# A minibinder against a Bacillales tyrosine recombinase domain

The binder covers a largely helical surface of a Tyr recombinase domain-containing protein from Bacillales. Arginines, lysines and histidines crowd this surface, interspersed with tyrosines and patches of nonpolar side chains.

Target sequence: MRIPKAMSEEDIEALREACVSPLEHALVEVLYTTGCRIGEIHGLNRNSIDWEGRSIIVRGKGDKEREVYFTIKCAIWLKRYLRSRKDTDVALFVTERAPRRMGIPQMRYVIKRISRRADIEVNVYPHKLRHSYATHLLNNDTPLEVIQSFLGHARMDTTRIYAQLSGDRRRELYRKHF

Starting binder, 64 residues: DDEIYELDDDDREAFRALGIDPDEFVASLMRAAASGGGDSAELLDIWDALDEQLDMQFLRDLLA

Here is the predicted structure of the unmutated complex.
Amino acid sequence: MRIPKAMSEEDIEALREACVSPLEHALVEVLYTTGCRIGEIHGLNRNSIDWEGRSIIVRGKGDKEREVYFTIKCAIWLKRYLRSRKDTDVALFVTERAPRRMGIPQMRYVIKRISRRADIEVNVYPHKLRHSYATHLLNNDTPLEVIQSFLGHARMDTTRIYAQLSGDRRRELYRKHF
Amino acid sequence: DDEIYELDDDDREAFRALGIDPDEFVASLMRAAASGGGDSAELLDIWDALDEQLDMQFLRDLLA
Repeated sequence: MRIPKAMSEEDIEALREACVSPLEHALVEVLYTTGCRIGEIHGLNRNSIDWEGRSIIVRGKGDKEREVYFTIKCAIWLKRYLRSRKDTDVALFVTERAPRRMGIPQMRYVIKRISRRADIEVNVYPHKLRHSYATHLLNNDTPLEVIQSFLGHARMDTTRIYAQLSGDRRRELYRKHF
Repeated sequence: DDEIYELDDDDREAFRALGIDPDEFVASLMRAAASGGGDSAELLDIWDALDEQLDMQFLRDLLA
């Protein structure tokens, strides 16, 4: 198995340090700590968040749902962001100038803006954060089939074994390895 | 304003592998924005296809 190129821990911390608003912090933390595709984040609403379990139900390809998890740090920034909101729009992320759901191009631009501020040599796009998430779990001895479960990939040979894991067990594995 | 529709080289390569012209896709994004719309279901499907292609390449490299 070959480890794909991903952001180093130093790069991730530089990106975090370069955030200047609760929005920027929350977006980076959600993408990095859940490993979600940008389209899955686009569809999230305020009520998508299970605060007690630190989890989100996301809808992937074919309307298949999965539960993904996030860290205490991500929860702190999500709460700060939502508390900074002056609108009542249901979308989890709204545009900076108007209270409407933030589109995928704008979310991508926000990440690029942070990356430029951080002066990171690699291009940082949402897929880099997702792949760095997977690499982080791999480097912390997470079984590959568990990583694939979090990423929402159902095509692997071990998918049958994974399908038997309970939500509680999946949460335990995330918290142990991330 | 055009900056928010930029695609990186990985995006462009992945779109070409899908048989999607990246420049035509950007034009579609800009037309949707000009009409005051958010992401349409069609555009969201194309974004999902891009992410799926990038994931497949990443997993191929991971499993190699």

At the outset, the binder's N-terminal loop and first helix lie near target Pro105, Arg108, Tyr109 and Lys128. Its third helix runs from target His42, past Arg130 and His131, to Leu138 and Leu144.

Every structure and binding outcome here comes from computation, not experiment. Each variant is compared with the working design, the best one so far, and replacements always refer to binder residues.

## Variant 1

Glu3→Arg + Glu6→Arg + Glu52→Asn is predicted to bind far more weakly. In the binder's N-terminal loop, Glu3 normally pairs with target Arg116 and Glu6 with target Lys112, while Glu52 in the third helix only grazes target Lys61. The variant has no reliable placement, so its contacts are unknown, but putting arginines opposite positive charges plausibly turns attraction into repulsion.

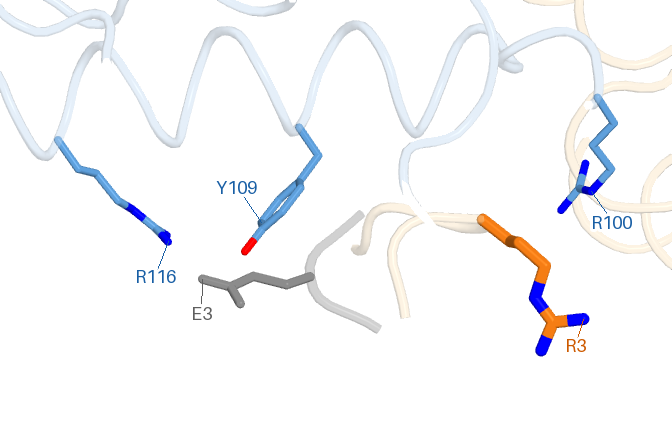
Glu3→Arg near target Tyr109 and Arg116, overlaid on the earlier pose, with the old side chain gray, the new one orange and target residues blue. These views use one predicted model apiece and draw its polar contacts as dashes; the text follows the consensus of the predictions, so the two can differ.

## Variant 2

With Glu3→Asp + Ile4→Lys + Phe58→Tyr, predicted binding is much weaker. Again no dependable pose emerges. Aspartate shortens the reach toward target Arg116, lysine puts a charge where Ile4 rests on target Tyr109, and tyrosine adds a hydroxyl where the third helix meets target Pro4, His131 and Ala134. Any of these could be responsible.

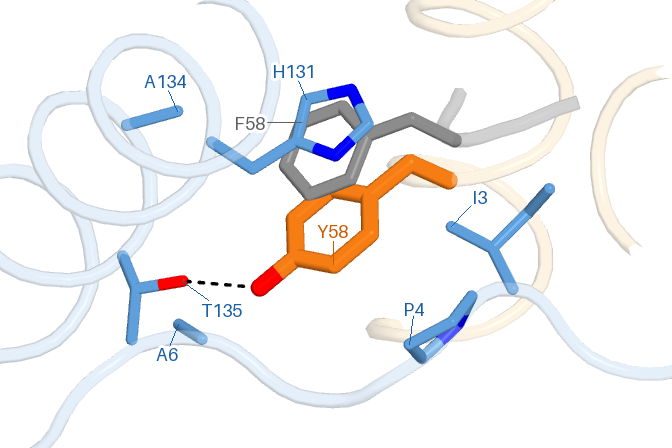
Phe58→Tyr beside target Pro4, His131 and Ala134.

## Variant 3

The modelled interface deteriorates sharply with Tyr5→Ile + Leu29→Met + Asp39→Phe + Asp61→Glu. Binder positions 5 and 29, the latter in the second helix, still touch target Pro105. In the loop before the third helix, Phe39 trades aspartate's hydrogen bonds to target His42 and the Ile104 backbone for packing against target Gly103 and Pro105. Near the binder's C-terminus, Glu61 loses the salt bridge to target Arg2. These polar losses may outweigh the contacts gained elsewhere.

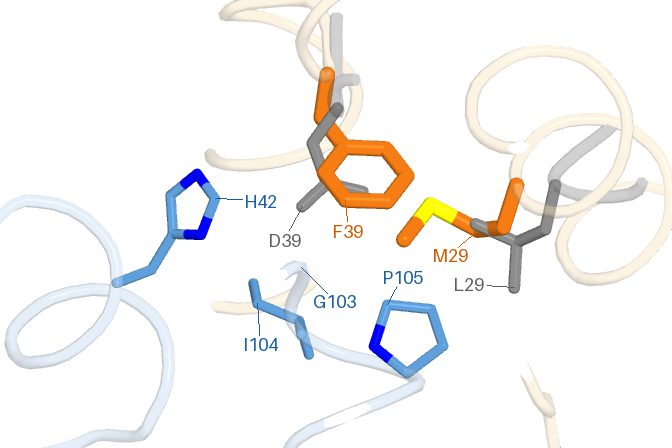
Asp39→Phe and Leu29→Met near target His42, Gly103, Ile104 and Pro105.

## Variant 4

Ile4→Val + Asp61→Tyr leaves predicted binding essentially unchanged, and the starting sequence remains the working design. Valine keeps a nonpolar contact with target Tyr109 and adds one with Pro105. Tyrosine gives up the salt bridge to target Arg2 and leans on target Ile3 instead. That bridge may be dispensable, or gains may offset its loss.

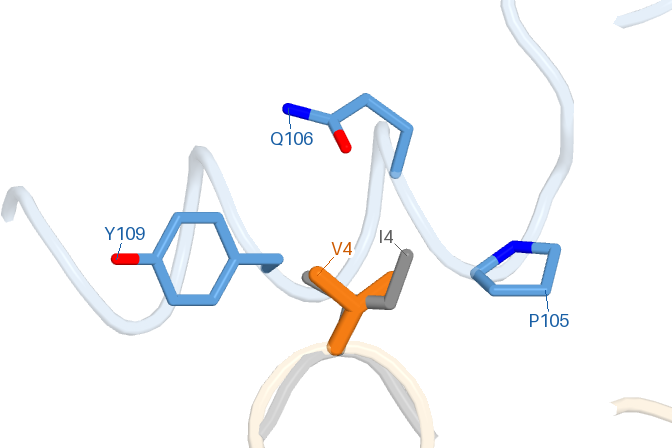
Ile4→Val beside target Pro105, Gln106 and Tyr109.

## Variant 5

Ile4→Thr + Leu54→Gln is expected to hurt. Threonine leaves target Tyr109 for Pro105 and Gln106, while Gln54, in the third helix, stays against target His127. Hydrogen bonds from binder Asp39 to target His42 and from binder Asp55 to target His131 disappear. Both replacements make a nonpolar contact more polar, a possible source of the penalty.

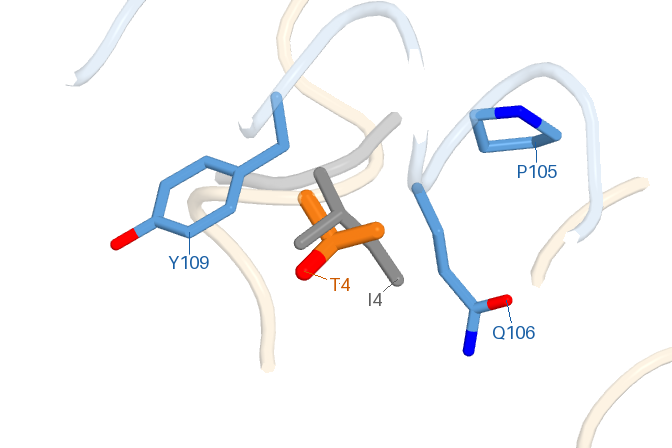
Ile4→Thr with target Pro105, Gln106 and Tyr109.

## Variant 6

Ile4→Met + Asp55→Ser is predicted to bind more tightly and becomes the working design. Long, flexible methionine spans target Pro105, Gln106 and Tyr109, where isoleucine reaches only the tyrosine. In the third helix, Ser55 hydrogen-bonds to target Arg130 and His153 but forfeits aspartate's salt bridges to Arg37 and Arg130. Methionine's broader packing is an appealing explanation, although neither replacement is tested alone.

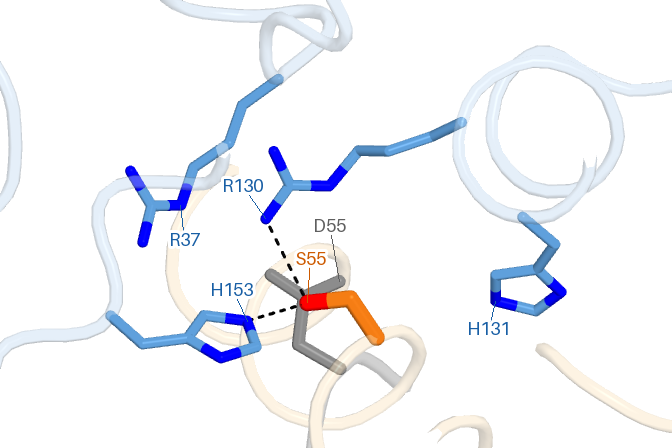
Asp55→Ser among target Arg37, Arg130, His131 and His153.

## Variant 7

Predicted binding is far weaker for Asp10→Glu + Asp39→Pro + Trp47→Tyr + Met56→Arg. The model cannot place this variant with confidence. In the working design, binder Asp10 touches target His127, Asp39 bonds to target His42, and the third helix sets Trp47 against target Ile104 and Arg108 and Met56 against target His153. Proline may constrain the loop, and arginine brings positive charge to a basic surface, but the cause is unresolved.

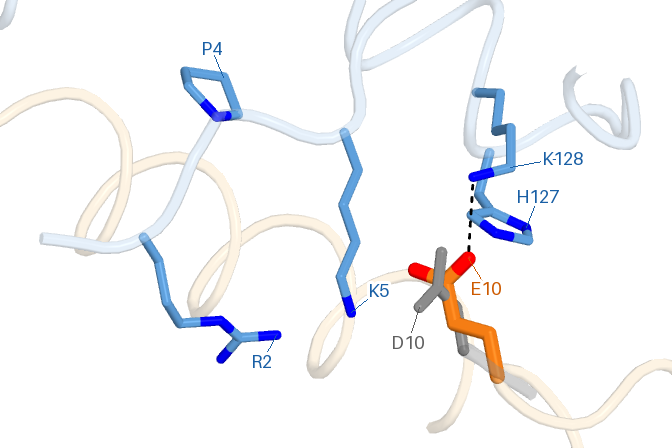
Asp10→Glu near target Lys5, His127 and Lys128.

## Variant 8

Leu7→Arg + Asp9→Asn + Phe58→Asn is expected to hurt greatly. No trustworthy pose results. Binder Leu7 only skims target Arg108, and Asp9 has no consistent partner, yet replacing them makes the binder less negative. Asparagine also removes the ring that fits against target Pro4, Ala6 and His131, so both charge and packing may suffer.

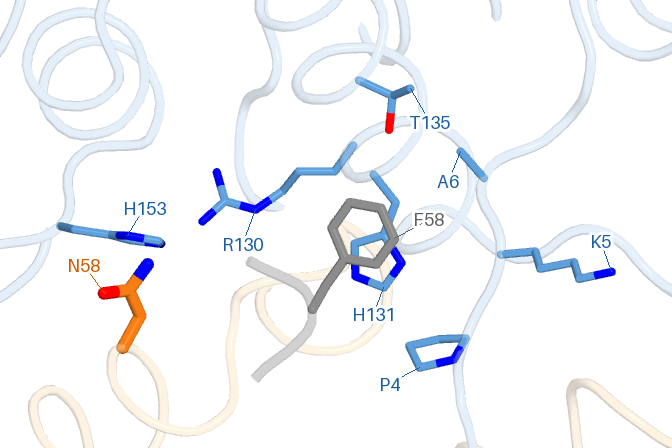
Phe58→Asn overlaid on the earlier pose, near target Pro4, Ala6 and His131.

## Variant 9

The modelled interface improves with Asp10→Glu + Gly38→Glu + Ser55→Asp, and all are carried forward. From the first helix, the longer Glu10 forms salt bridges with target Lys5 and Lys128 and a hydrogen bond with His127. Glu38 gives a previously unengaged loop position a salt bridge to target Arg100. Restored Asp55 pairs with target Arg130 and hydrogen-bonds to His131 and His153.

Added negative charge appears to suit this surface. The result also shows that Glu10, present in variant 7, is not harmful in every context.

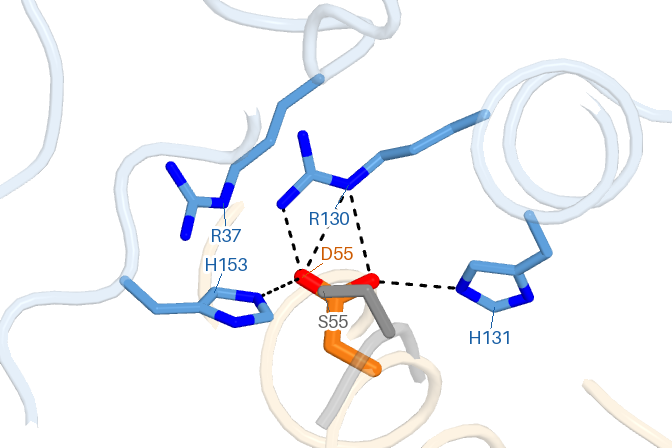
Ser55→Asp among target Arg37, Arg130, His131 and His153.

## Variant 10

For Glu10→Lys + Glu52→Lys, predicted binding is much weaker. The binder shifts, and Lys10 merely brushes target Asn123, having lost glutamate's links to Lys5, His127 and Lys128. Binder Glu52 forms a salt bridge with target Lys61 in the working design, whereas Lys52 can only lie against it. Charge reversal is the likely explanation.

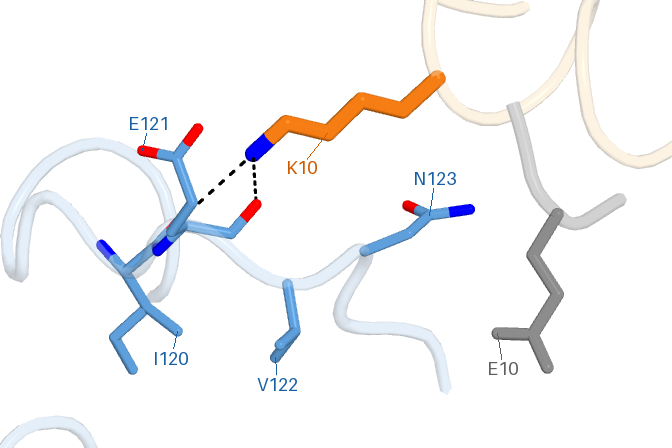
Glu10→Lys near target Glu121, Val122 and Asn123, with the old binder overlaid on the new pose.

## Variant 11

Glu52→Ala + Leu54→Gln makes the modelled interface deteriorate severely. Alanine abandons target Lys61, while glutamine still touches target His127. Farther away, binder Glu6 and Glu10 lose salt bridges to target Arg116 and Lys5. Removing the acid probably matters, but Gln54 also appears in variant 5, so the blame cannot be assigned.

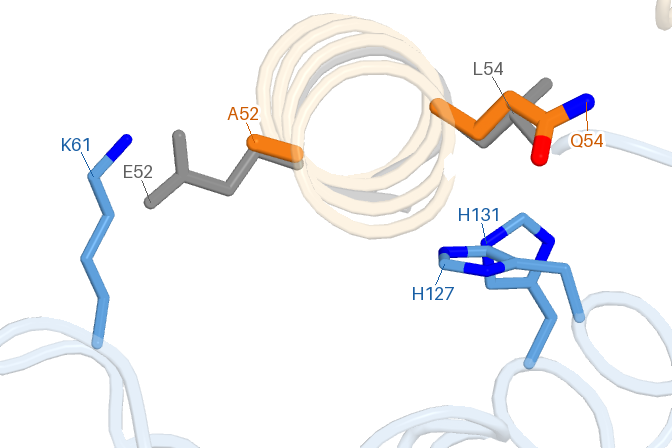
Glu52→Ala and Leu54→Gln near target Lys61, His127 and His131.

## Variant 12

Met4→Arg + Tyr5→Pro + Glu52→Ser + Asp61→Glu is predicted to bind far more weakly. Arg4 loses methionine's hold on target Pro105, Gln106 and Tyr109, and binder Pro5 scarcely reaches target Pro105. Ser52 gives up the bridge to target Lys61, while position 61 of the binder is marginal with either acid. The pose shifts and the loop's salt bridges to target Lys112 and Arg116 break, suggesting that its nonpolar residues help position its charges.

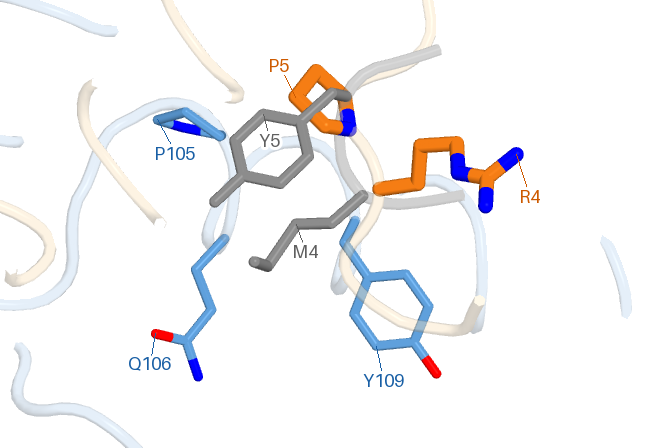
Met4→Arg and Tyr5→Pro beside target Pro105, Gln106 and Tyr109.

## Variant 13

Asp11→Glu + Asp39→Ser + Trp47→Phe + Asp61→Glu is expected to help, and this variant becomes the working design. Glu11, in the first helix, keeps the salt bridge to target Arg108 and adds packing against Tyr125. Little Ser39 hydrogen-bonds to target His42 through its backbone and also bonds to the target's Ile104 backbone. Phe47 retains target Ile104 and Arg108 but exchanges Pro105 for Ile38, while Glu61 remains peripheral.

The binder settles differently, bringing Met4 against target Lys112, Arg113 and Arg116. The smaller side chains at 39 and 47 may permit this fit.

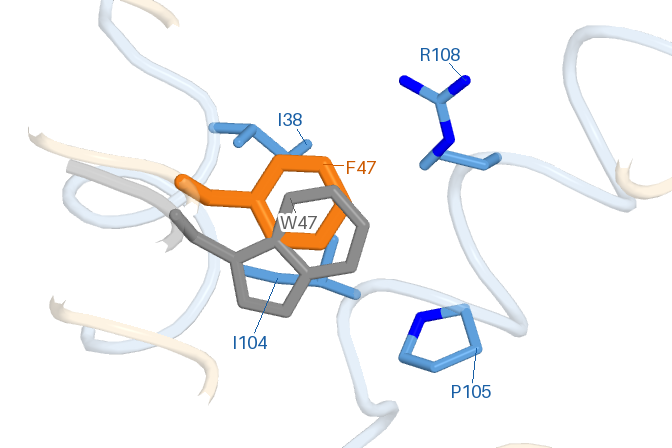
Trp47→Phe among target Ile38, Ile104, Pro105 and Arg108.

## Variant 14

With Asp9→Met + Glu10→Asp + Glu11→Tyr + Leu44→Ile, the modelled interface deteriorates greatly. Met9 loses the salt bridge that Asp9 makes to target Arg2 in the working design, and Tyr11 has a hydrogen bond to target Arg108 in place of an ion pair. Asp10 keeps target Tyr125 and Lys128. In the third helix, Ile44 holds target His42 but loses Ile104. Both lost charge and poorer packing could contribute.

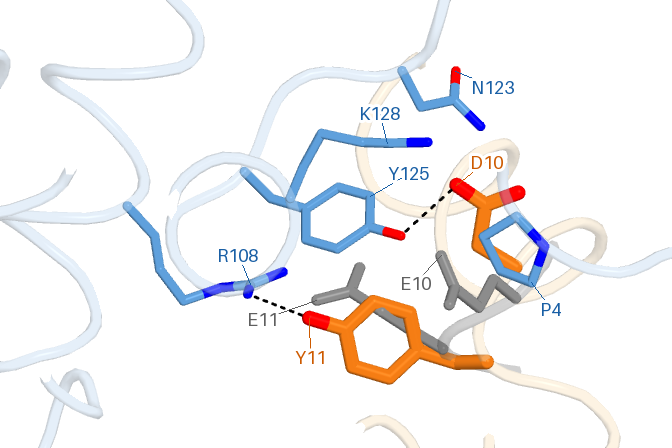
Glu10→Asp and Glu11→Tyr near target Arg108, Tyr125 and Lys128.

## Variant 15

Predicted binding is about the same for Tyr5→Phe + Phe58→Trp + Leu62→Val, so the working design stands. Phe5 preserves the contacts with target Pro105 and Tyr109, suggesting that the hydroxyl is unnecessary. Trp58 keeps target His131 and Ala134, swaps His127 and Leu151 for Pro4 and Leu144, and hydrogen-bonds to Thr135. Val62, at the end of the third helix, keeps target Leu138 and also reaches Met1, Pro4 and Leu144. Extra contacts need not improve a prediction.

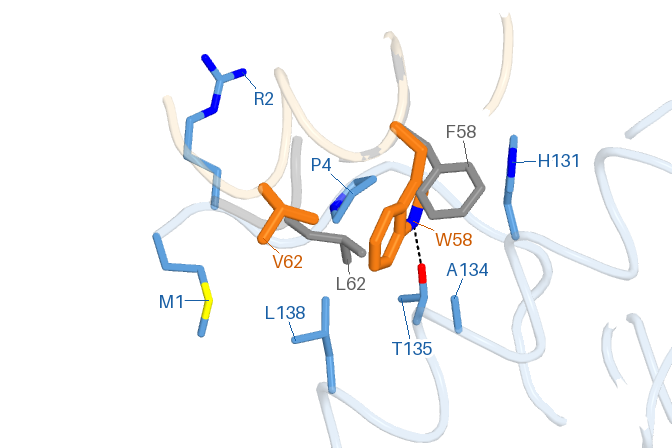
Phe58→Trp and Leu62→Val near target Pro4, His131, Thr135 and Leu138.

## Variant 16

Glu24→Ala + Ser39→Tyr + Leu43→Gln + Leu62→Val is expected to hurt badly. Position 24, in the second helix, has no stable target contact either way, and Val62 retains target Leu138. Bulky Tyr39 loses the backbone hydrogen bond to target His42, while Gln43, in the third helix, loses leucine's contact with target Pro105. The pose moves and binder Met4 leaves target Lys112, Arg113 and Arg116. Since Val62 is tolerated in variant 15, suspicion falls on the other replacements.

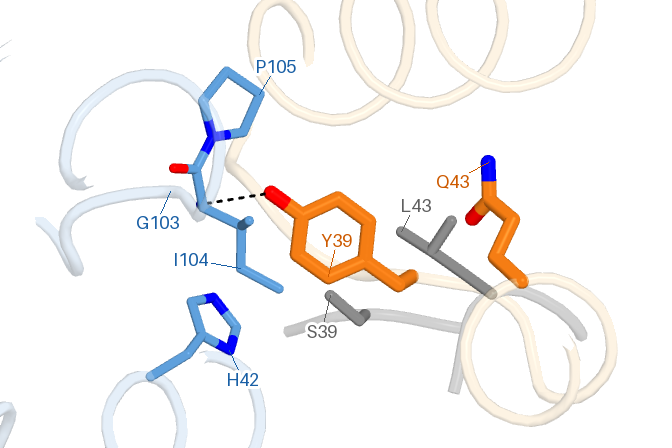
Ser39→Tyr and Leu43→Gln near target His42, Ile104 and Pro105, with the old binder overlaid on the new pose.

## Variant 17

Tyr5→Arg + Leu44→Ile + Glu52→Gln + Leu62→Arg gives far weaker predicted binding. Arg5 loses the ring's contacts with target Pro105 and Tyr109, Ile44 again lets go of target Ile104, and Gln52 forfeits the bridge to target Lys61. Arg62 only skirts target Leu138, against which leucine sits. Poorer packing and a more positive binder probably act together.

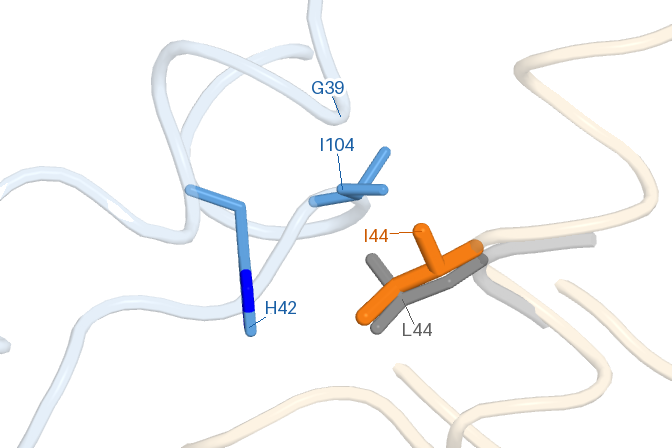
Leu44→Ile beside target Gly39, His42 and Ile104.

## What the target wants from a binder

Variant 13 is the best design overall, with a confidently modelled interface and much stronger predicted binding than the start. It carries Ile4→Met + Asp10→Glu + Asp11→Glu + Gly38→Glu + Asp39→Ser + Trp47→Phe + Asp61→Glu.

Final binder: DDEMYELDDEEREAFRALGIDPDEFVASLMRAAASGGESSAELLDIFDALDEQLDMQFLRELLA

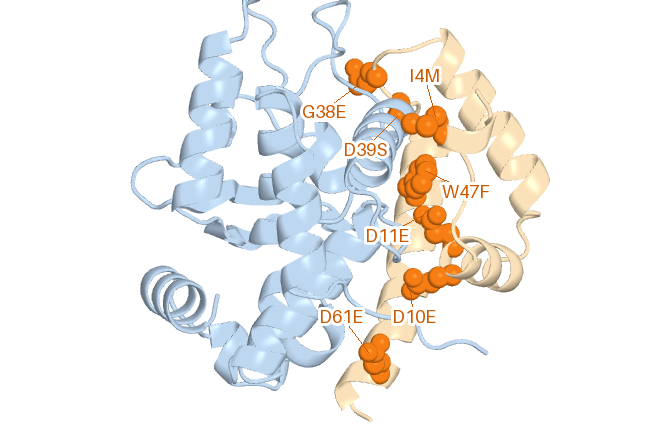
The final complex, with the target pale blue, the binder pale orange and side chains that differ from the start as orange spheres.

The predictions favor acids facing the target's basic residues. Binder Glu3 pairs with target Arg116, Asp9 with Arg2, Glu10 with Lys128, Glu11 with Arg108, Glu52 with Lys61, and Asp55 with Arg37 and Arg130. Position 55 also accepts serine, and position 61 seems less demanding.

They also favor nonpolar anchors: methionine at binder position 4 and an aromatic ring at 5 beside target Tyr109, leucines at 43 and 44 against target Pro105 and Ile104, and Phe47 against target Ile38 and Ile104. Farther along, Leu54 meets target His127, phenylalanine or tryptophan at 58 meets target His131 and Ala134, and leucine or valine at 62 meets target Leu138. Binder position 39 seems to want a small polar residue that can approach target His42.

The predictions argue against introducing lysine or arginine, removing the acid at binder position 52, placing a large ring or proline at 39, and making the anchors polar. Because every variant combines replacements, these preferences are inferred from patterns rather than established one position at a time.